Interviewer: What chemical problem does this site pose?

Designer: The target, a cyclic-phosphate processing Receiver domain-containing protein from unclassified Deltaproteobacteria, presents an exposed strand edge flanked by greasy side chains and charged groups. A binder has to satisfy backbone hydrogen bonds while covering that mixed surface. All structures and binding effects here are computed, not measured.

Interviewer: The target sequence is: MLSQLDAMPGGCVFDDFNSQEEQPSILALEDEDYRIGVFEEMFAPHTVVATDFVPEFLKLAERGSWRLILMDHDLSTEADAITGVDASIYLADPEGAAFAASSHTPIVVHSLNLPAAGEMLKCLWTWEGPLIRVPFHRLPEYGSWLMSLIG

The starting minibinder, 91 residues long, is: MKEEILEKLDELIEEYGLDEDSDDAKNLIEYIKKMAENGEFSPDKRIVIIKIDDIVYDDDEEDRDKILSILIELFHEVLGNNVVLEIYNKQ

Co-folded model of the target and the binder:
């Protein structure tokens, strides 16, 4: 007559807290492996979760507990692909689950596409956390500061 | 409004340990003064764009990082505005 709860008396299921020791803390909307590698290096030992697919990005944002969100605009070789502007629109929806879970998390928009970066920031006007615009080639210069921001 | 913002800025400068007599602190104060004079702290403005390279002209990374932190706290925590900290190459 053993149950999951009955396993606690001797083993202390509190050791299952270890299952959270490597919670990913940085969410990236990004398609380029080179750039993802830069993020992993900049923010070690934080774990970076990256996706180039906007619906998956939004589902991950719904998890919450992110310390930083990194966003590019151009995500695919497809000519009609959903972009970082689309992600920004859905992320910024105050009635959306991603907003509810993540709206205070700092966002870095690092796209080298200047008009698109501007549009993304306009879409994020409802965001409750800091918005940081830094083009990707300058991003490593601010790594130490960004690490201090995210704690 | 303008005086209140500048008073909070002075408090944050002290809190973050930015040397009040430094050129970077003076540039920060003047930048914020100009924003206030131009009406950029209106209740209807949700996004304020601050170009950090217009404030910190030298390579003083310590002052730069303090100013970035001061600006985040001033706008997001004290004033309730969204601020966009825009970083561009200096000329």
């Amino acid at each position: 007559m053993l149950s999951q709860l009955d396993a606690m008396p001797g083993g202390c299921v509190f050791d299952d807290f270890n299952s959270q020791e490597e919670q990913p803390s940085i969410l990236a909307l990004e398609d380029e492996d080179y750039r993802i590698g830069v993020f992993e290096e900049m923010f070690a030992p934080h774990t970076v979760v990256a996706t180039d697919f906007v619906p998956e990005f939004l589902k991950l944002a719904e998890r919450g507990s992110w310390r930083l969100i990194l966003m590019d605009h151009d995500l695919s070789t497809e000519a009609d692909a959903i972009t970082g502007v689309d992600a920004s629109i859905y992320l910024a929806d105050p009635e959306g689950a991603a907003f509810a879970a993540s709206s205070h998390t700092p966002i870095v928009v690092h796209s080298l596409n200047l008009p698109a970066a501007g549009e993304m920031l306009k879409c994020l006007w409802t965001w409750e956390g800091p918005l940081i615009r830094v083009p990707f080639h300058r991003l490593p210069e601010y790594g130490s500061w960004l690490m201090s921001l995210i704690g | 409004m303008k005086e209140e913002i500048l008073e909070k800025l002075d408090e944050l400068i002290e809190e973050y340990g930015l040397d009040e007599d430094s050129d970077d602190a003076k540039n920060l104060i003047e930048y914020i003064k100009k924003m206030a004079e131009n009406g950029e702290f209106s209740p209807d403005k949700r996004i304020v764009i601050i170009k950090i390279d217009d404030i910190v002209y030298d390579d003083d990374e310590e002052d730069r990082d303090k100013i970035l932190s001061i600006l985040i706290e001033l706008f997001h925590e004290v004033l309730g505005n969204n601020v966009v900290l825009e970083i561009y190459n200096k000329q």

How do they meet?

Designer: The binder's second strand pairs with target Leu131 and Arg133, while its third helix lies over target Pro130, Tyr142 and Trp145. Each mutant is compared with the parent sequence, the best design so far.

Interviewer: Take R64F, H76M and N89H in the binder.

Designer: Helical Arg64 hydrogen-bonds to the target's Glu141 backbone and rests on Tyr142. His76 grazes the target's Glu128–Pro130 loop, and loop residue Asn89 bonds to target His137. The mutant is disfavored by the calculation. Met76 reaches Pro130 and His89 bonds to Arg138 and Tyr142, but Phe64 cannot donate to Glu141, and binder Asp53 loses its salt bridge to Arg138. Those losses may outweigh the gains.

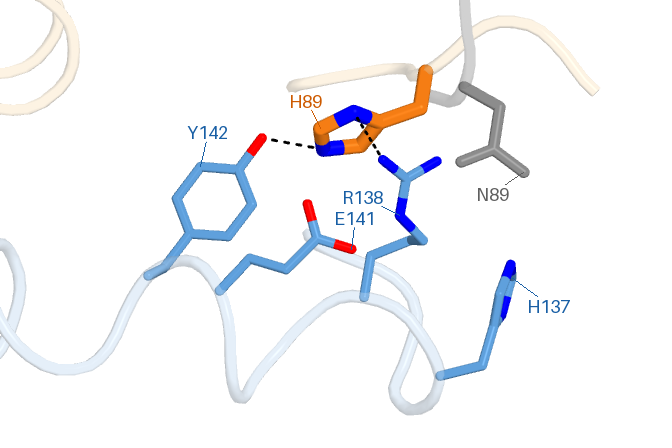
N89H near target His137, Arg138, Glu141 and Tyr142, with the old side chain gray, the new one orange and target residues blue. Each close-up shows one of several predicted models, with close polar atoms joined by dashes; some don't hold up in repeat predictions, and the text doesn't count them.

Interviewer: What about K45D, D65N and N89H?

Designer: Binder Lys45, in a loop, has no lasting contact, helical Asp65 lies against target Trp145, and Asn89 bonds to His137. The calculation is essentially indifferent. Asn65 adds a bond to target Ser144, and His89 keeps the one to His137, so these polar exchanges seem tolerated.

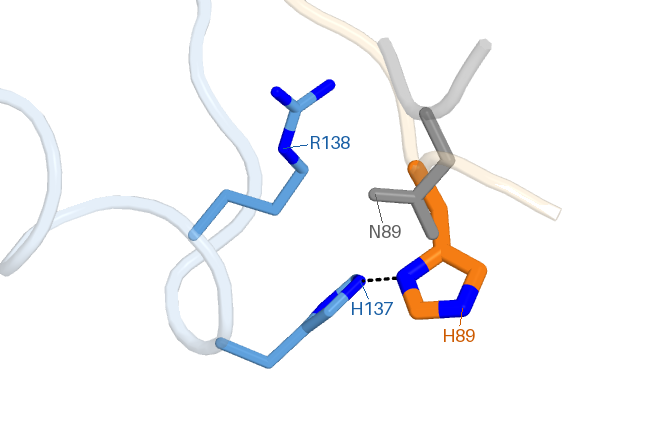
N89H beside target His137 and Arg138.

Interviewer: And I52F, L68R and L85T?

Designer: The binder's loop residue Ile52 brushes Tyr142, and helical Leu68 covers Tyr142 and Trp145. Leu85 pairs with the target strand and also touches Trp145. This is strongly disfavored, with no reliable bound arrangement. Putting charge and polarity against the aromatic patch is a plausible cause.

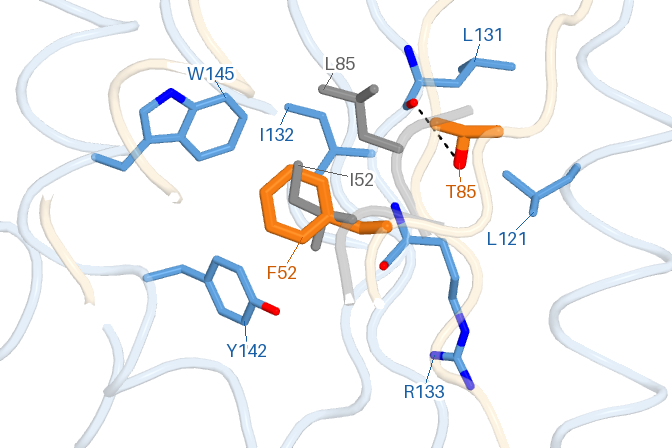
L85T and I52F with target Leu131, Arg133, Tyr142 and Trp145.

Interviewer: How do L68E, N82I and Y88E fare?

Designer: Leu68 sits on the aromatic patch, binder loop residue Asn82 bonds to the target's Trp125 and Trp127 backbone, and binder Tyr88 bonds through its backbone to Arg138. The calculation strongly disfavors the set, and placement is uncertain. Burying glutamate is probably costly, and isoleucine has no hydrogen-bonding side chain.

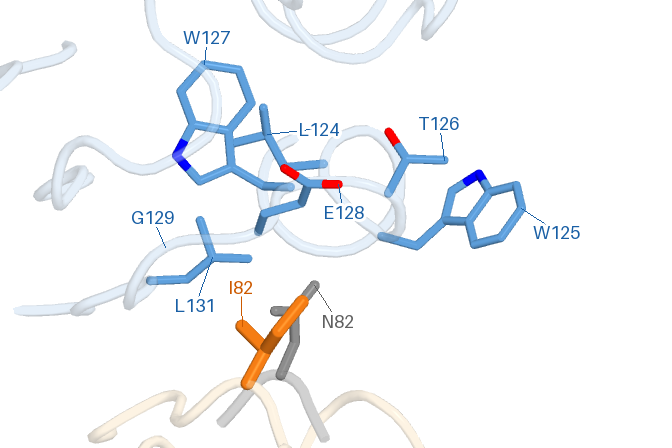
N82I by target Trp125, Trp127 and Glu128.

Interviewer: Consider D53E, R64Q and I72L.

Designer: Asp53 pairs with Arg138, Arg64 bonds to Glu141, and binder Ile72, on the helix, touches target Pro130, Trp145 and Leu149. The mutant is disfavored. Glu53 hardly reaches Arg138, Gln64 drops the backbone bond, and Leu72 retains only Pro130. Any of these losses could contribute.

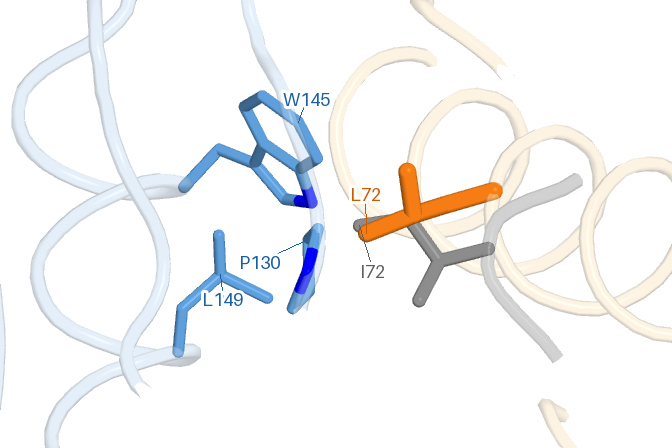
I72L with target Pro130, Trp145 and Leu149.

Interviewer: What happens with I72L, H76R and N89H?

Designer: Ile72 occupies that greasy patch, His76 only skims the target loop, and Asn89 bonds to His137. The calculation strongly favors this mutant, which becomes the parent sequence. Arg76 bonds to the Glu128 and Gly129 backbone and lies along Pro130. Leu72 touches Pro130 and Leu149, and His89 meets Arg138 and bonds to Tyr142, although Asp53's salt bridge goes. Arginine's reach toward backbone carbonyls is the likeliest explanation, since the other replacements also appear in unimproved mutants, but it is not tested alone.

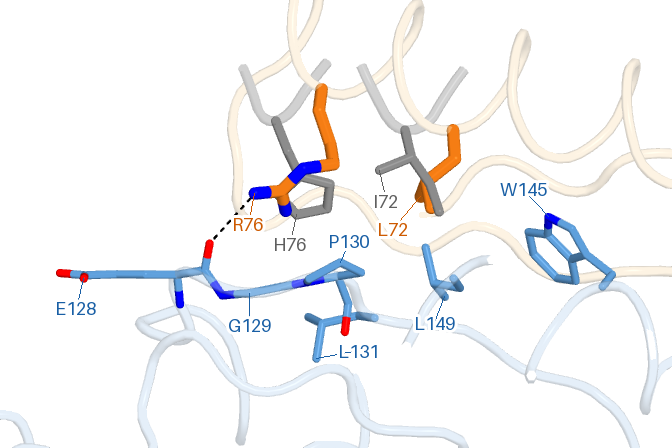
I72L and H76R with target Glu128, Gly129, Pro130 and Leu149.

Interviewer: Take I52L, R64L and R76A.

Designer: Ile52 is at the edge of Tyr142, and both arginines bond to target backbone. The result is strongly disfavored. Leu52 and Leu64 touch Tyr142, but the Glu141 bond disappears and Ala76 loses hold of the loop. Greasy contact apparently cannot make up for those anchors.

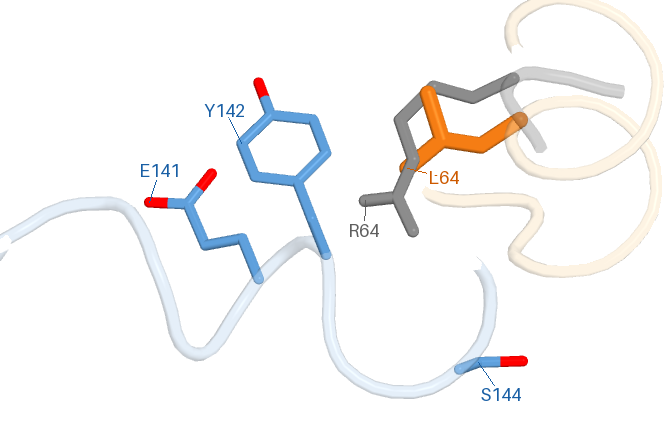
R64L near target Glu141, Tyr142 and Ser144.

Interviewer: And N81K, V83A and E86N?

Designer: In the binder loop, Asn81 touches Glu128 and Val83 grazes Leu131. On the strand, Glu86 lies against Arg133. This mutant is favored by the calculation and is carried forward as the parent sequence. Lys81 forms a salt bridge with Glu128, while Ala83 and Asn86 keep their predecessors' contacts. Binder Arg46 gains a bond to the target's Lys122 backbone, and binder Ile47 reaches target Leu121. The charge pair may help, but shares credit with these shifts.

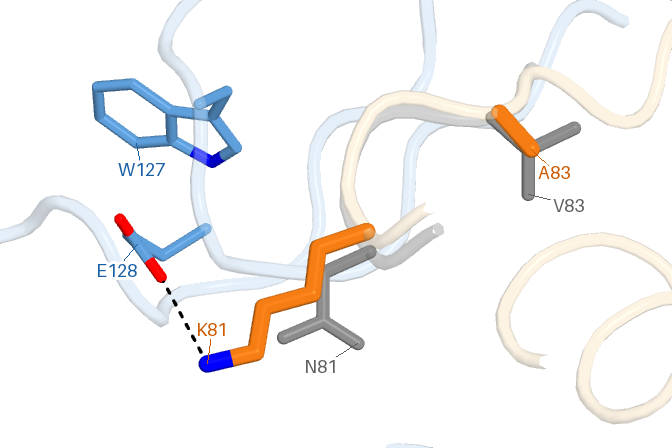
N81K and V83A near target Trp127 and Glu128.

Interviewer: What of R76F, V84F and N86K?

Designer: Arg76 grips the target loop, binder strand residue Val84 nestles against Leu121 and Leu131, and Asn86 touches Arg133. The calculation strongly disfavors them and gives no dependable complex. Phe76 cannot make arginine's bonds, Phe84 may be too bulky, and Lys86 may repel Arg133.

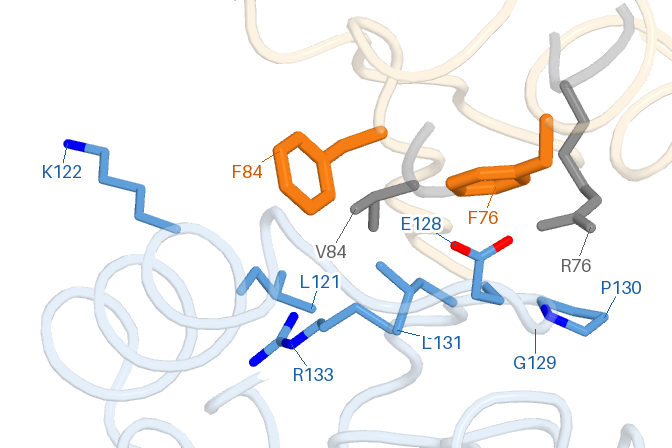
R76F and V84F overlaid on the parent's pose, with target Leu121, Glu128, Pro130 and Leu131.

Interviewer: How about R46K, V78I and N86D?

Designer: Arg46, in a loop, bonds to the Leu121 and Lys122 backbone and lies on Trp125. Helical Val78 makes no stable contact, and Asn86 touches Arg133. The mutant is strongly disfavored. Asp86 gains a salt bridge to Arg133, but Lys46 disengages and Ile47 leaves Leu121. Charge alone seems insufficient at 46, where arginine's flat, branched end can both bond and stack.

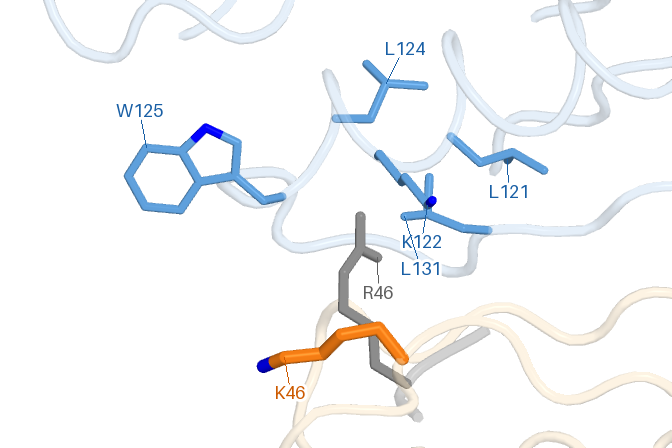
R46K with target Leu121, Lys122 and Trp125.

Interviewer: Consider I47T, E61T and R64F.

Designer: Ile47, on the binder's first strand, touches Leu121 and Lys122. Helical Glu61 has no regular partner, and Arg64 bonds to Glu141. The calculation disfavors this combination. Thr47 loses contact, Thr61 only brushes Ser144, and Phe64 keeps Tyr142 without the bond. Every mutant replacing Arg64 loses that bond and falls behind, which suggests it matters.

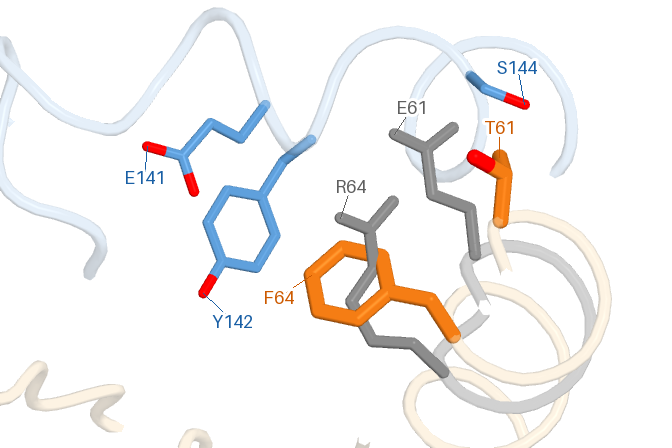
R64F and E61T near target Glu141, Tyr142 and Ser144.

Interviewer: What do K81L, A83V and V84R do?

Designer: Lys81 pairs with Glu128, Ala83 skims Leu131, and Val84 touches Leu121 and Leu131. They are strongly disfavored together. Val83 gains a backbone bond to Leu131 and Arg84 bonds to the Trp125 backbone, but the salt bridge goes, as do Arg46's backbone bonds and the packing on Leu121. A long, charged residue at 84 may disrupt this corner.

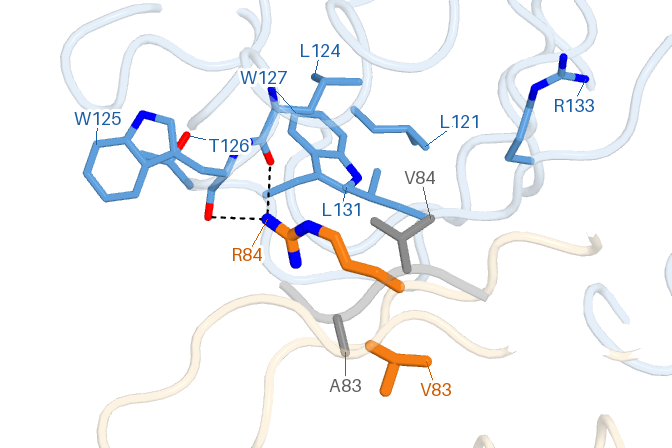
V84R and A83V with target Leu121, Trp125 and Leu131.

Interviewer: And D65N, L68Q and R76A?

Designer: Asp65 bonds to Ser144 and touches Trp145, Leu68 spans Tyr142 and Trp145, and Arg76 holds the loop. This is strongly disfavored by the calculation. Asn65 and Gln68 keep only Trp145, Ala76 lets go, and Arg46 loses its backbone bonds. D65N appears earlier in a neutral mutant, so the other replacements are likelier causes.

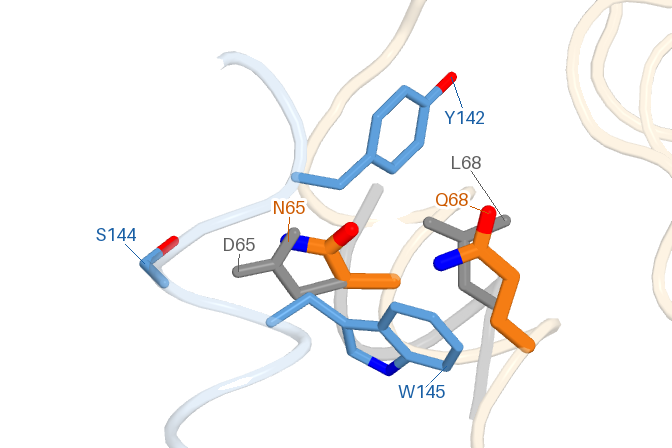
L68Q and D65N with target Tyr142, Ser144 and Trp145.

Interviewer: Take L68A, K81D and L85F.

Designer: Leu68 and Leu85 both touch Trp145, and Lys81 pairs with Glu128. The calculation strongly disfavors the mutant, leaving its position unresolved. Alanine may leave a gap, phenylalanine may crowd the strand, and aspartate would face a like charge.

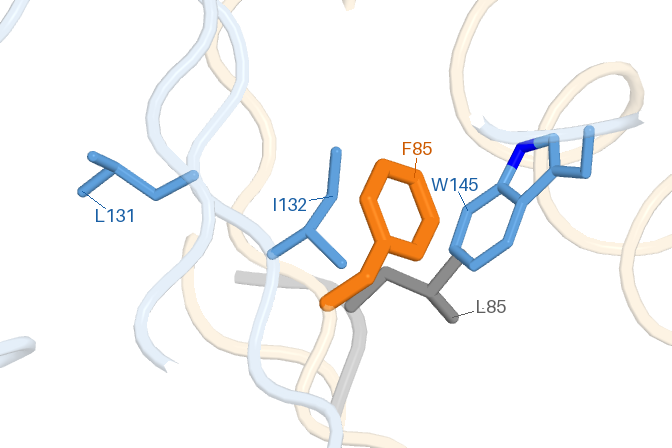
L85F with target Leu131, Ile132 and Trp145.

Interviewer: What about I52L, L68E and N82M?

Designer: Ile52 brushes Tyr142, Leu68 covers the aromatic patch, and Asn82 rests on Trp125 and bonds to its backbone. This set is strongly disfavored, with no trustworthy docking. Charge on the aromatics and loss of the amide could both hurt. Every mutant replacing Leu68 fares very poorly, though always alongside other changes.

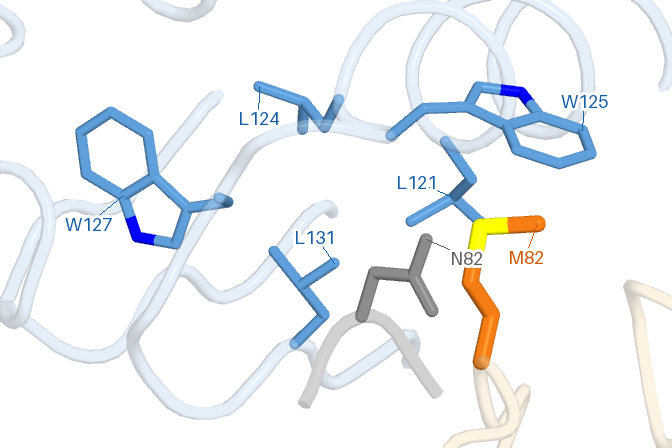
N82M overlaid on the parent's pose, with target Leu124, Trp125 and Trp127.

Interviewer: Which design comes out best?

Designer: The one carrying I72L, H76R, N81K, V83A, E86N and N89H. It is strongly favored over the start, with a confidently predicted interface.

Its sequence is: MKEEILEKLDELIEEYGLDEDSDDAKNLIEYIKKMAENGEFSPDKRIVIIKIDDIVYDDDEEDRDKILSILLELFREVLGKNAVLNIYHKQ

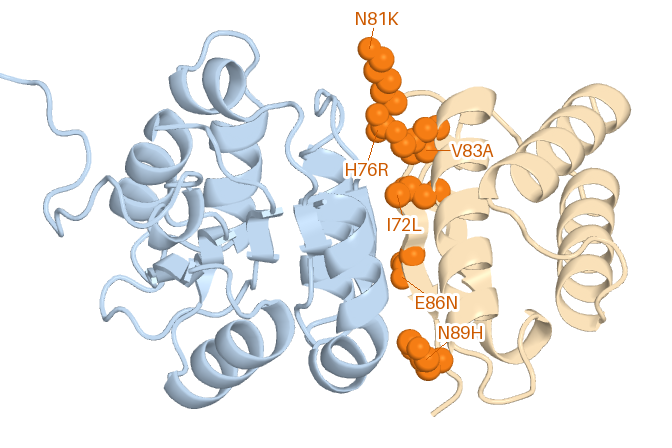
The final complex, with the target pale blue, the binder pale orange and side chains that differ from the start as orange spheres.

Interviewer: So what does this target want from a binder?

Designer: The predictions favor strand pairing through binder positions 85 and 87, with aliphatic side chains at 47, 68, 72, 84, 85 and 87 covering the target's greasy surface. Around these, they favor arginines at 46, 64 and 76 bonding to target backbone, an amide at 82 beside Trp125, and lysine at 81 facing Glu128. They disfavor mutants that shrink Leu68 or make it polar, put bulky or polar residues at 84 or 85, or give up those arginines. Because the replacements come in groups, each preference remains an inference.